The target was an NlpC/P60 domain-containing protein from Coriobacteriales bacteria, possibly one domain of a larger protein. Its site combined a short helix with neighbouring loops and offered nonpolar side chains, charged groups and exposed backbone to a nanobody.

Target sequence: MLAERGLLMQAPDGTRRNRNRSHQHFEHTRDAQQTNVIEAEPLTIYHQQAWRAVDPERKPQALMDASARQRDLVALAHATPAAEADQCAAWVERVFLRMGLGVVTGDASALYHAWCQSSDTRCLRVGMIVAVPAHPYGAGGRSWGHVGLYLGDSRVRHCTDGRLVDAPFELWASVYGVMAEPRWGWLGGIALGS

Starting nanobody: QVQLVESGGGLVQAGGSLRLSCAASGRTFSKYSMGWFRQAPGKEREFVAAISSIYGITYYADSVKGRFTISRDNAKNTVYLQMNSLKPEDTAVYYCAAKERITGLGNAEYYDYWGQGTQVTVSS

Modelled complex:
């Protein structure tokens, strides 16, 4: 008889779920010295290259020391299907909702400003969101930013172009952080561990 | 400590091309992200292009995207700016800059080392 309604947590006022489908990114080859083209780099190609940088056989030592809630978040990050293209924040928010931690709304820029207070990698913890308030890729990245979940051991999982991608943290930060410094924090202000 | 020296500037007609070079001193060049900035008389310095130290991620100001290409050669400790389809509004002193961070590449405040600049003049 206790209401199990999720806790409503809000980004600052003025935040709404925005849908910003990047229709087409130009194809970008890995032969970078030949690239003279206009473009936002094709995010799909970058994310495939990011996959190559992640060692799938490396066991995440950080999960061995993580709290039960941190491990649950990582499990749900792997079990939660991709959101639509340009819905990176919706995917993160859905993971959080499935944890039973309440409803958090906002695009990635709103989440950045509301919940991401640290740019110190020593403070980065499993289950934190990592975000930028703006990036140059696609039609809406300059306005809505980008966000993912830190899974530990330098791994970020994020939904991009309708797909789930794991990338090394430094690669993610380099790609998305070209305009603004990435920050991280606990979504909704809810610390999942120490 | 890094010292940066630009070269390759000059006078060129609109529609033409120039290639700027920035030679860096020191054995740690590969650790630096590199940027090009420019300043026209009476205007604030503005970002042109950058290339990150890790992964070689490039970032361009909208005004030059598709016309300019940044690249680096870590073996020669040199970063390049290939400028094509030049316009009179590209006239400026161009500065090479270096930083250790891989993010915020368009923010001049994050660059610790600066060259003395090379003049580019694009005539109508």

All structures and effects described here were predicted computationally, and none was checked by experiment. Residues are numbered sequentially along each chain, without an antibody numbering scheme. Every replacement was made in the nanobody, and each mutant was compared with its parent, the best design up to that point.

The first mutant, Arg101Pro, changed a CDR3 arginine that formed a salt bridge with target Glu181. The replacement lowered predicted affinity, and no reliable binding pose emerged. Proline cannot pair with a carboxylate and also restricts the backbone, so either effect could have been responsible.

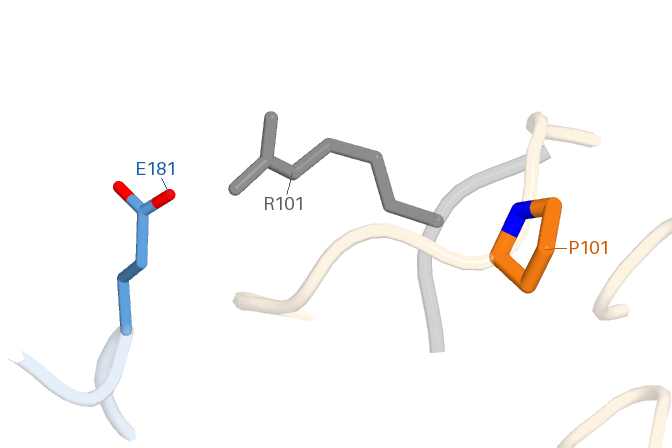
Arg101Pro near target Glu181, overlaid on the parent's pose, with the old side chain gray, the new one orange and target residues blue. Dashes in these pictures mark polar contacts in a single prediction; the discussion ignores those that don't recur across predictions.

Tyr55Ile+Tyr110Arg changed a CDR2 tyrosine that rested against target Leu171 and a CDR3 tyrosine with no consistent target contact. This mutant lost much of its predicted affinity and could not be placed with confidence. Removal of the ring at 55 was a plausible cause, but the two replacements could not be separated.

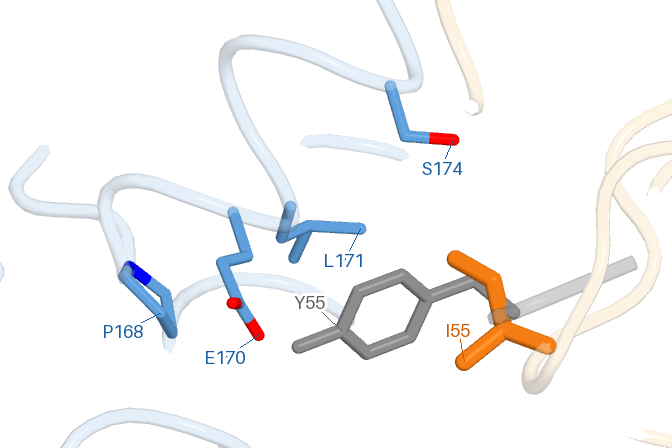
Tyr55Ile on the parent's pose, with target Pro168, Glu170, Leu171 and Ser174.

Ile54Lys replaced a CDR2 residue that only grazed target Glu170 and Ser174. The computed result was improved binding, and the mutant became the parent. In a shifted pose, Lys54 lay against Glu170 and formed a salt bridge with it. A long, positively charged side chain probably suited this acidic neighbour better than a short hydrocarbon.

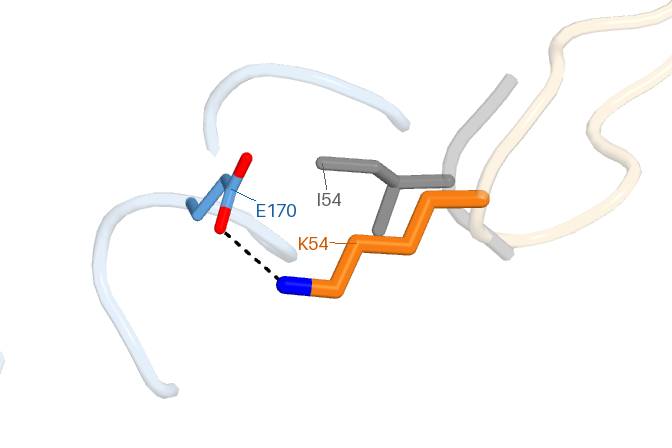
Ile54Lys beside target Glu170.

Tyr55Ala removed a ring that now covered target Glu170, Leu171 and Ser174. The mutant was predicted to be a far weaker binder than its parent and had no dependable pose. A methyl group presumably could not cover the same stretch of helix.

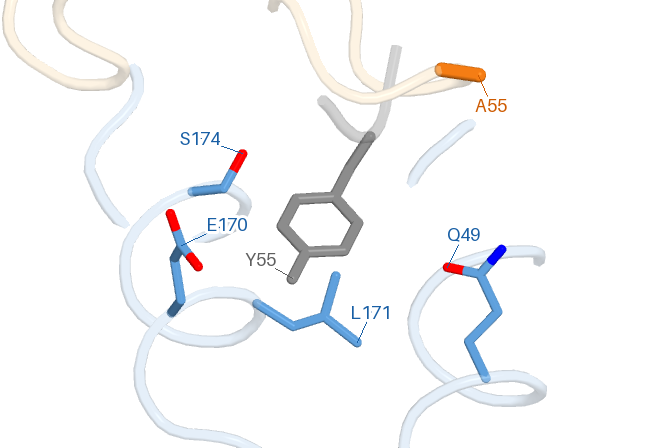
Tyr55Ala on the parent's pose, with target Gln49, Glu170, Leu171 and Ser174.

Ser52Thr added a methyl group to a CDR2 serine in light contact with target Ser174. In the model it looked like a much worse binder, with no convincing placement. So slight a contact did not explain the loss, although a branched side chain might have crowded the loop.

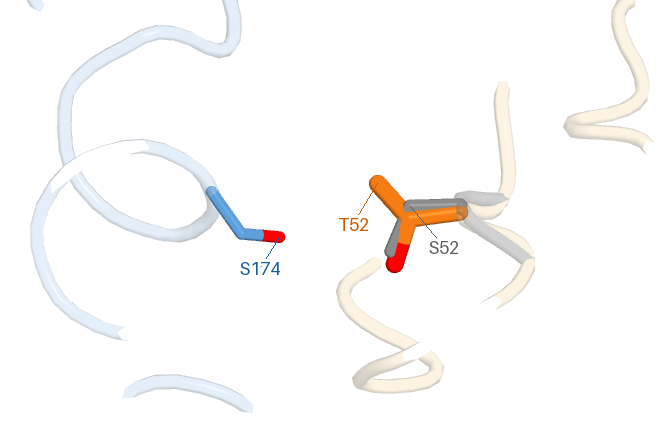
Ser52Thr on the parent's pose, with target Ser174.

Tyr59Arg changed a CDR2 ring lying against target Pro136, Val178 and Met179. A large impairment was predicted, and the complex had no well-defined pose. That patch was nonpolar and probably offered little compensation for burying a charge.

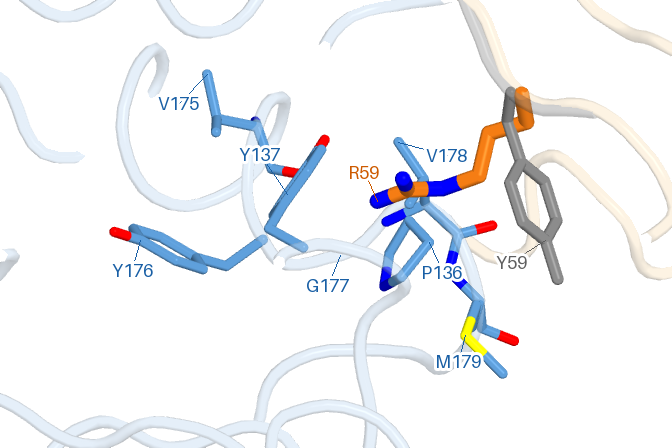
Tyr59Arg on the parent's pose, with target Pro136, Tyr137 and Val175 through Met179.

Gly56Ser+Gly106Leu replaced a CDR2 glycine with no stable target contact and a CDR3 glycine that brushed target Val178. Together they raised predicted affinity, and both were carried forward. Ser56 still made no steady contact, whereas Leu106 packed against Val178 and Met179 and formed a backbone hydrogen bond with Val178. As the pose shifted, nanobody Tyr55 reached target Gln49, Ile57 traded target Ser174 and Val175 for Ile45, and Tyr59 traded target Pro136 for Pro42. The added nonpolar packing was a plausible reason, though this mutant did not isolate it.

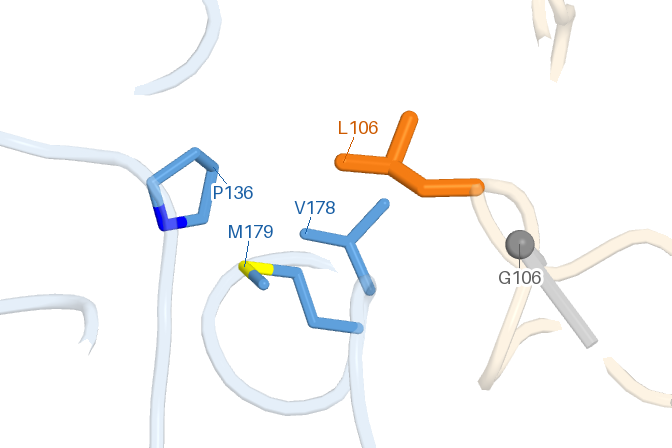
Gly106Leu with target Pro136, Val178 and Met179.

Tyr55Phe removed the hydroxyl from a ring touching target Gln49 and Leu171. The mutant gained predicted affinity and became the parent. Phe55 contacted Gln49, Glu170, Leu171 and Ser174, and its backbone hydrogen-bonded to Gln49. The ring was probably the useful part, and it may have settled more closely without the hydroxyl.

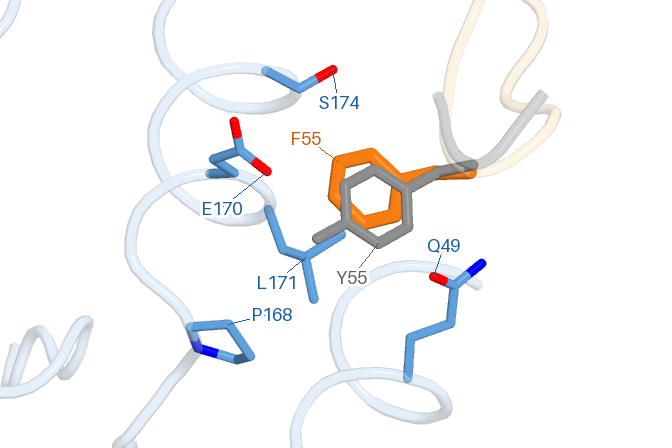
Tyr55Phe with target Gln49, Pro168, Glu170, Leu171 and Ser174.

Ser33Asn+Phe55Gly changed a CDR1 serine with no lasting target contact and removed the ring spanning target Gln49, Glu170, Leu171 and Ser174. The prediction was much poorer binding, without a trustworthy pose. This resembled the alanine result at 55, although Asn33 may also have contributed.

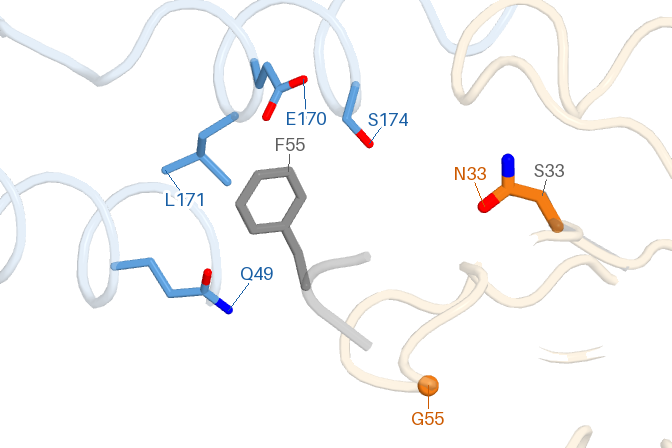
Phe55Gly and Ser33Asn on the parent's pose, with target Gln49, Glu170, Leu171 and Ser174.

Ile102Tyr enlarged a CDR3 residue that packed against target Glu170 and Ser174 and hydrogen-bonded to Ser174 through its backbone. The mutant was modelled as a weaker binder than the parent. Tyr102 touched target Ala173 and Ser174 but lost Glu170 and the hydrogen bond, while nanobody Phe55 lost its bond to target Gln49. In this parent, the larger ring apparently moved the binder at the expense of existing contacts.

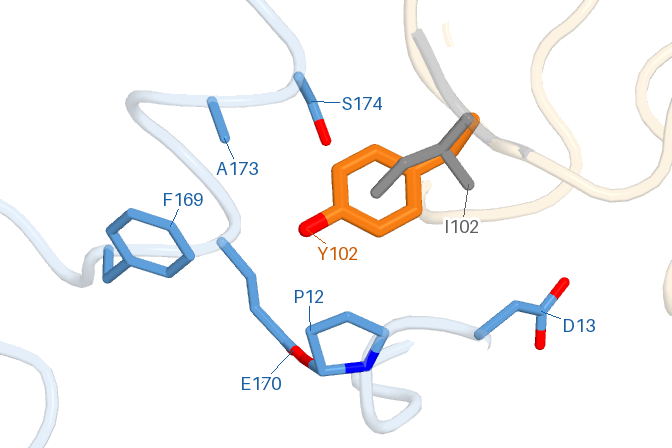
Ile102Tyr, with the parent overlaid on the mutant's pose, near target Pro12, Asp13, Phe169, Glu170, Ala173 and Ser174.

Phe55Glu+Leu106Trp changed both the ring on the target helix and the leucine against target Val178 and Met179. It looked far worse than the parent in the prediction and yielded no reliable pose. Glu55 would have put a negative charge near target Glu170 in place of a ring, and Trp106 may have been too bulky, but neither was tested alone.

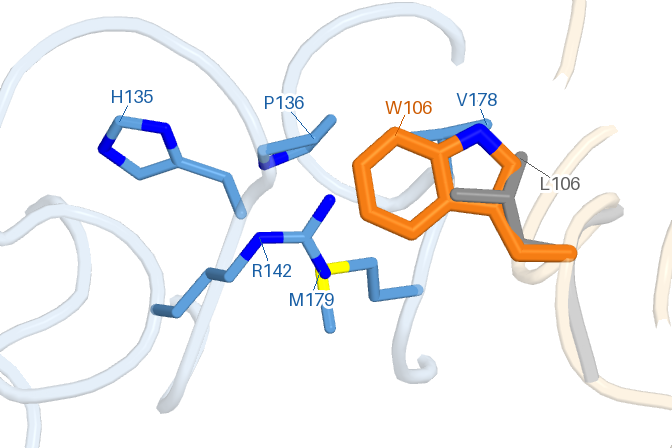
Leu106Trp on the parent's pose, with target His135, Pro136, Arg142, Val178 and Met179.

Tyr59Leu shortened a side chain that now touched target Pro42 and Val178. The model indicated a severe impairment of binding. Leu59 retained only Val178. In the shifted pose, nanobody Ile57 moved from target Ile45 to Ser174, and Ile102 lost its hydrogen bond to that serine. Leucine seemed unable to support the arrangement this parent had adopted.

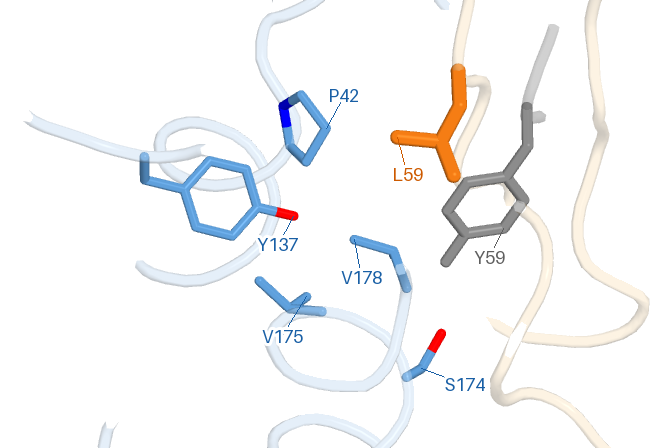
Tyr59Leu with target Pro42, Tyr137, Ser174, Val175 and Val178.

Tyr59Leu+Ile102Tyr changed the tyrosine against target Pro42 and Val178 together with the isoleucine against target Glu170 and Ser174. The pair raised predicted affinity and became the parent, although each replacement alone had been unfavorable. Leu59 now packed against target Pro136, Val178 and Met179, and Tyr102 against Glu170, Ala173 and Ser174. Nanobody Ile57 left target Ile45 for Ser174, Val175 and Val178. The backbone hydrogen bonds from Phe55 to target Gln49, position 102 to Ser174 and Leu106 to Val178 were lost. Shrinking one side chain while enlarging the other probably allowed a fit that neither could reach alone.

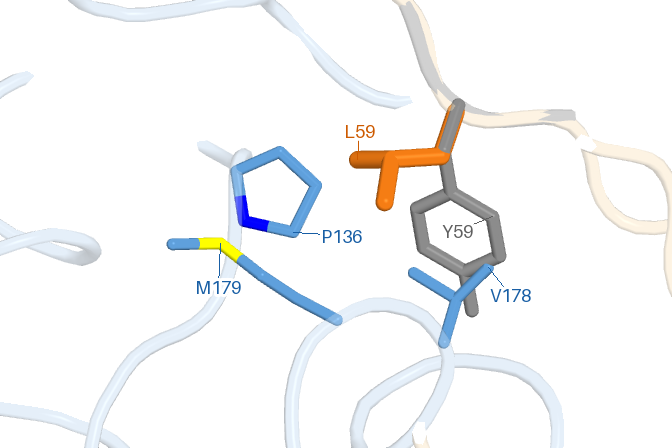
Tyr59Leu, with the parent overlaid on the double mutant's pose, near target Pro136, Val178 and Met179.

Leu106Phe replaced a residue that now met target Met179 through both packing and a backbone hydrogen bond. The mutant roughly kept its predicted affinity, and the parent was retained. Phe106 preserved both interactions despite a shift in pose, suggesting that either nonpolar side chain could serve.

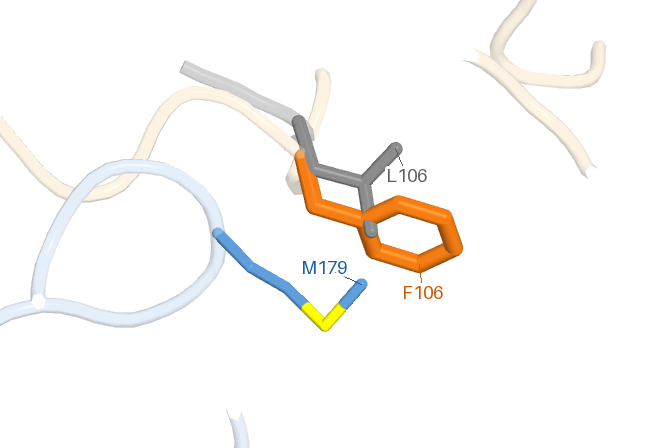
Leu106Phe beside target Met179.

Leu105Tyr changed a CDR3 residue that packed against target Val178 and formed backbone hydrogen bonds with Val178 and Met179. The computed outcome was much poorer binding. The nanobody adopted a different pose, in which Tyr105 kept the Val178 interactions but lost the bond to Met179. The ring may have been too large to keep the two backbones aligned.

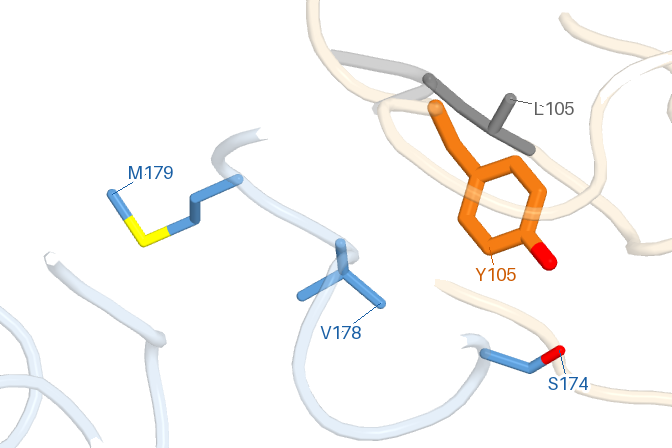
Leu105Tyr with target Ser174, Val178 and Met179.

Leu105Ile moved the branch point of that same side chain against target Val178. The mutant was expected to bind more weakly than the parent. Ile105 kept Val178 but also lost the bond to Met179, and the backbone bond of nanobody Leu106 slipped from Met179 to Val178. Nanobody Leu59 lost target Met179, while Ile57 exchanged target Val178 for Ile45. Since the two isomers were equal in size, shape evidently mattered here as well.

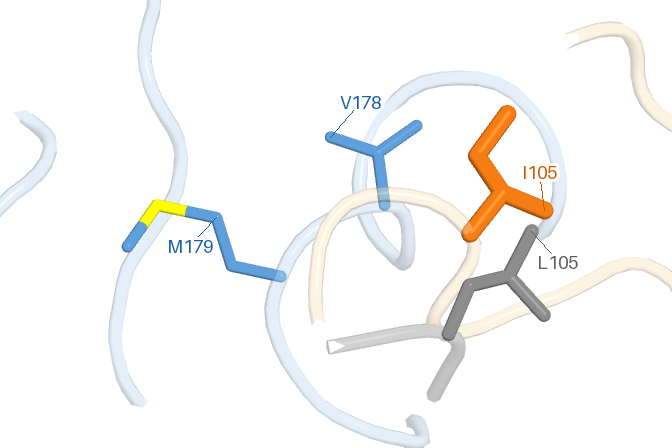
Leu105Ile with target Val178 and Met179.

Ser56Gly reverted a CDR2 residue that had no regular contact with the target. It looked neither better nor worse in the prediction, so the parent kept Ser56. The pose shifted, but glycine made no steady contact either. This suggested that Leu106 had supplied the earlier gain of Gly56Ser+Gly106Leu, although the background had since changed.

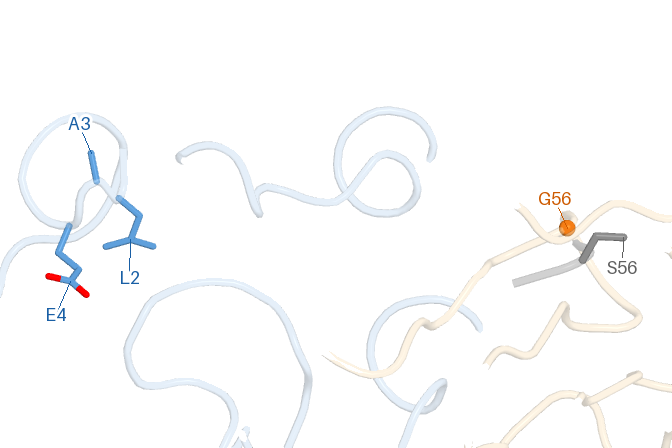
Ser56Gly with target Leu2, Ala3 and Glu4.

Phe55Gly+Gly104Met removed the ring against target Glu170, Leu171 and Ser174 and replaced a CDR3 glycine whose backbone hydrogen-bonded to target Gly177. A large loss of binding was predicted, with no credible pose. Methionine might have crowded the backbone contact, but losing the ring could have been sufficient.

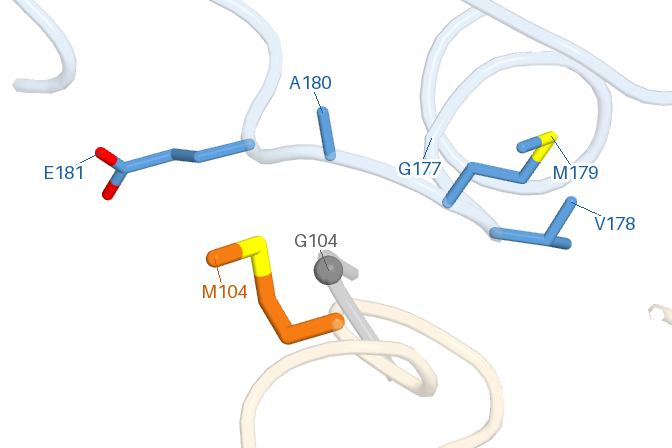
Gly104Met on the parent's pose, with target Gly177 through Glu181.

The best design overall carried Ile54Lys+Tyr55Phe+Gly56Ser+Tyr59Leu+Ile102Tyr+Gly106Leu. It was predicted to bind far better than the starting nanobody, with a confidently modelled interface.

Final nanobody: QVQLVESGGGLVQAGGSLRLSCAASGRTFSKYSMGWFRQAPGKEREFVAAISSKFSITLYADSVKGRFTISRDNAKNTVYLQMNSLKPEDTAVYYCAAKERYTGLLNAEYYDYWGQGTQVTVSS

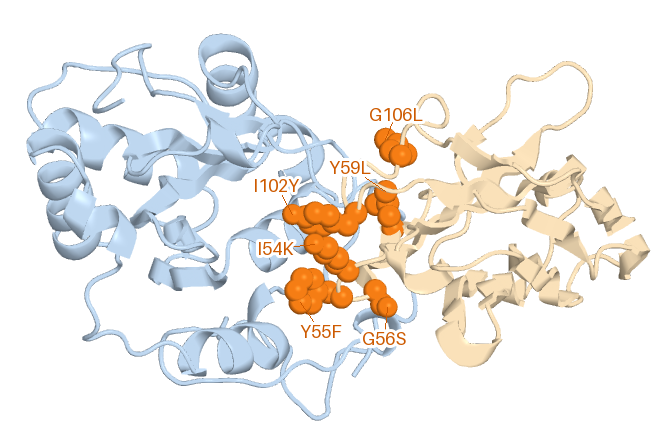
The final complex, with the target pale blue, the nanobody pale orange and side chains that differ from the start as orange spheres.

Taken together, the predictions favored nonpolar coverage of the target from Glu170 to Met179, flanked by salt bridges. In CDR2, they favored a positive charge at 54 for target Glu170 and an aromatic ring at 55, preferably phenylalanine, over target Leu171. Nanobody Ile57 and Leu59 covered the patch around target Val178, but Leu59 and Tyr102 were favored only as a pair. In CDR3, Gly104, Leu105 and Leu106 hydrogen-bonded to the target backbone from Gly177 to Met179, with leucine preferred at 105 and leucine or phenylalanine accepted at 106. Nanobody Arg101 paired with target Glu181. Two positions that were never varied also made contacts: Thr103 packed against target Ala173, Gly177 and Pro182, and framework Asp62 paired with target Arg142.

The predictions argued against losing the ring at 55, placing arginine at 59 or proline at 101, introducing threonine at 52, and changing the shape of Leu105.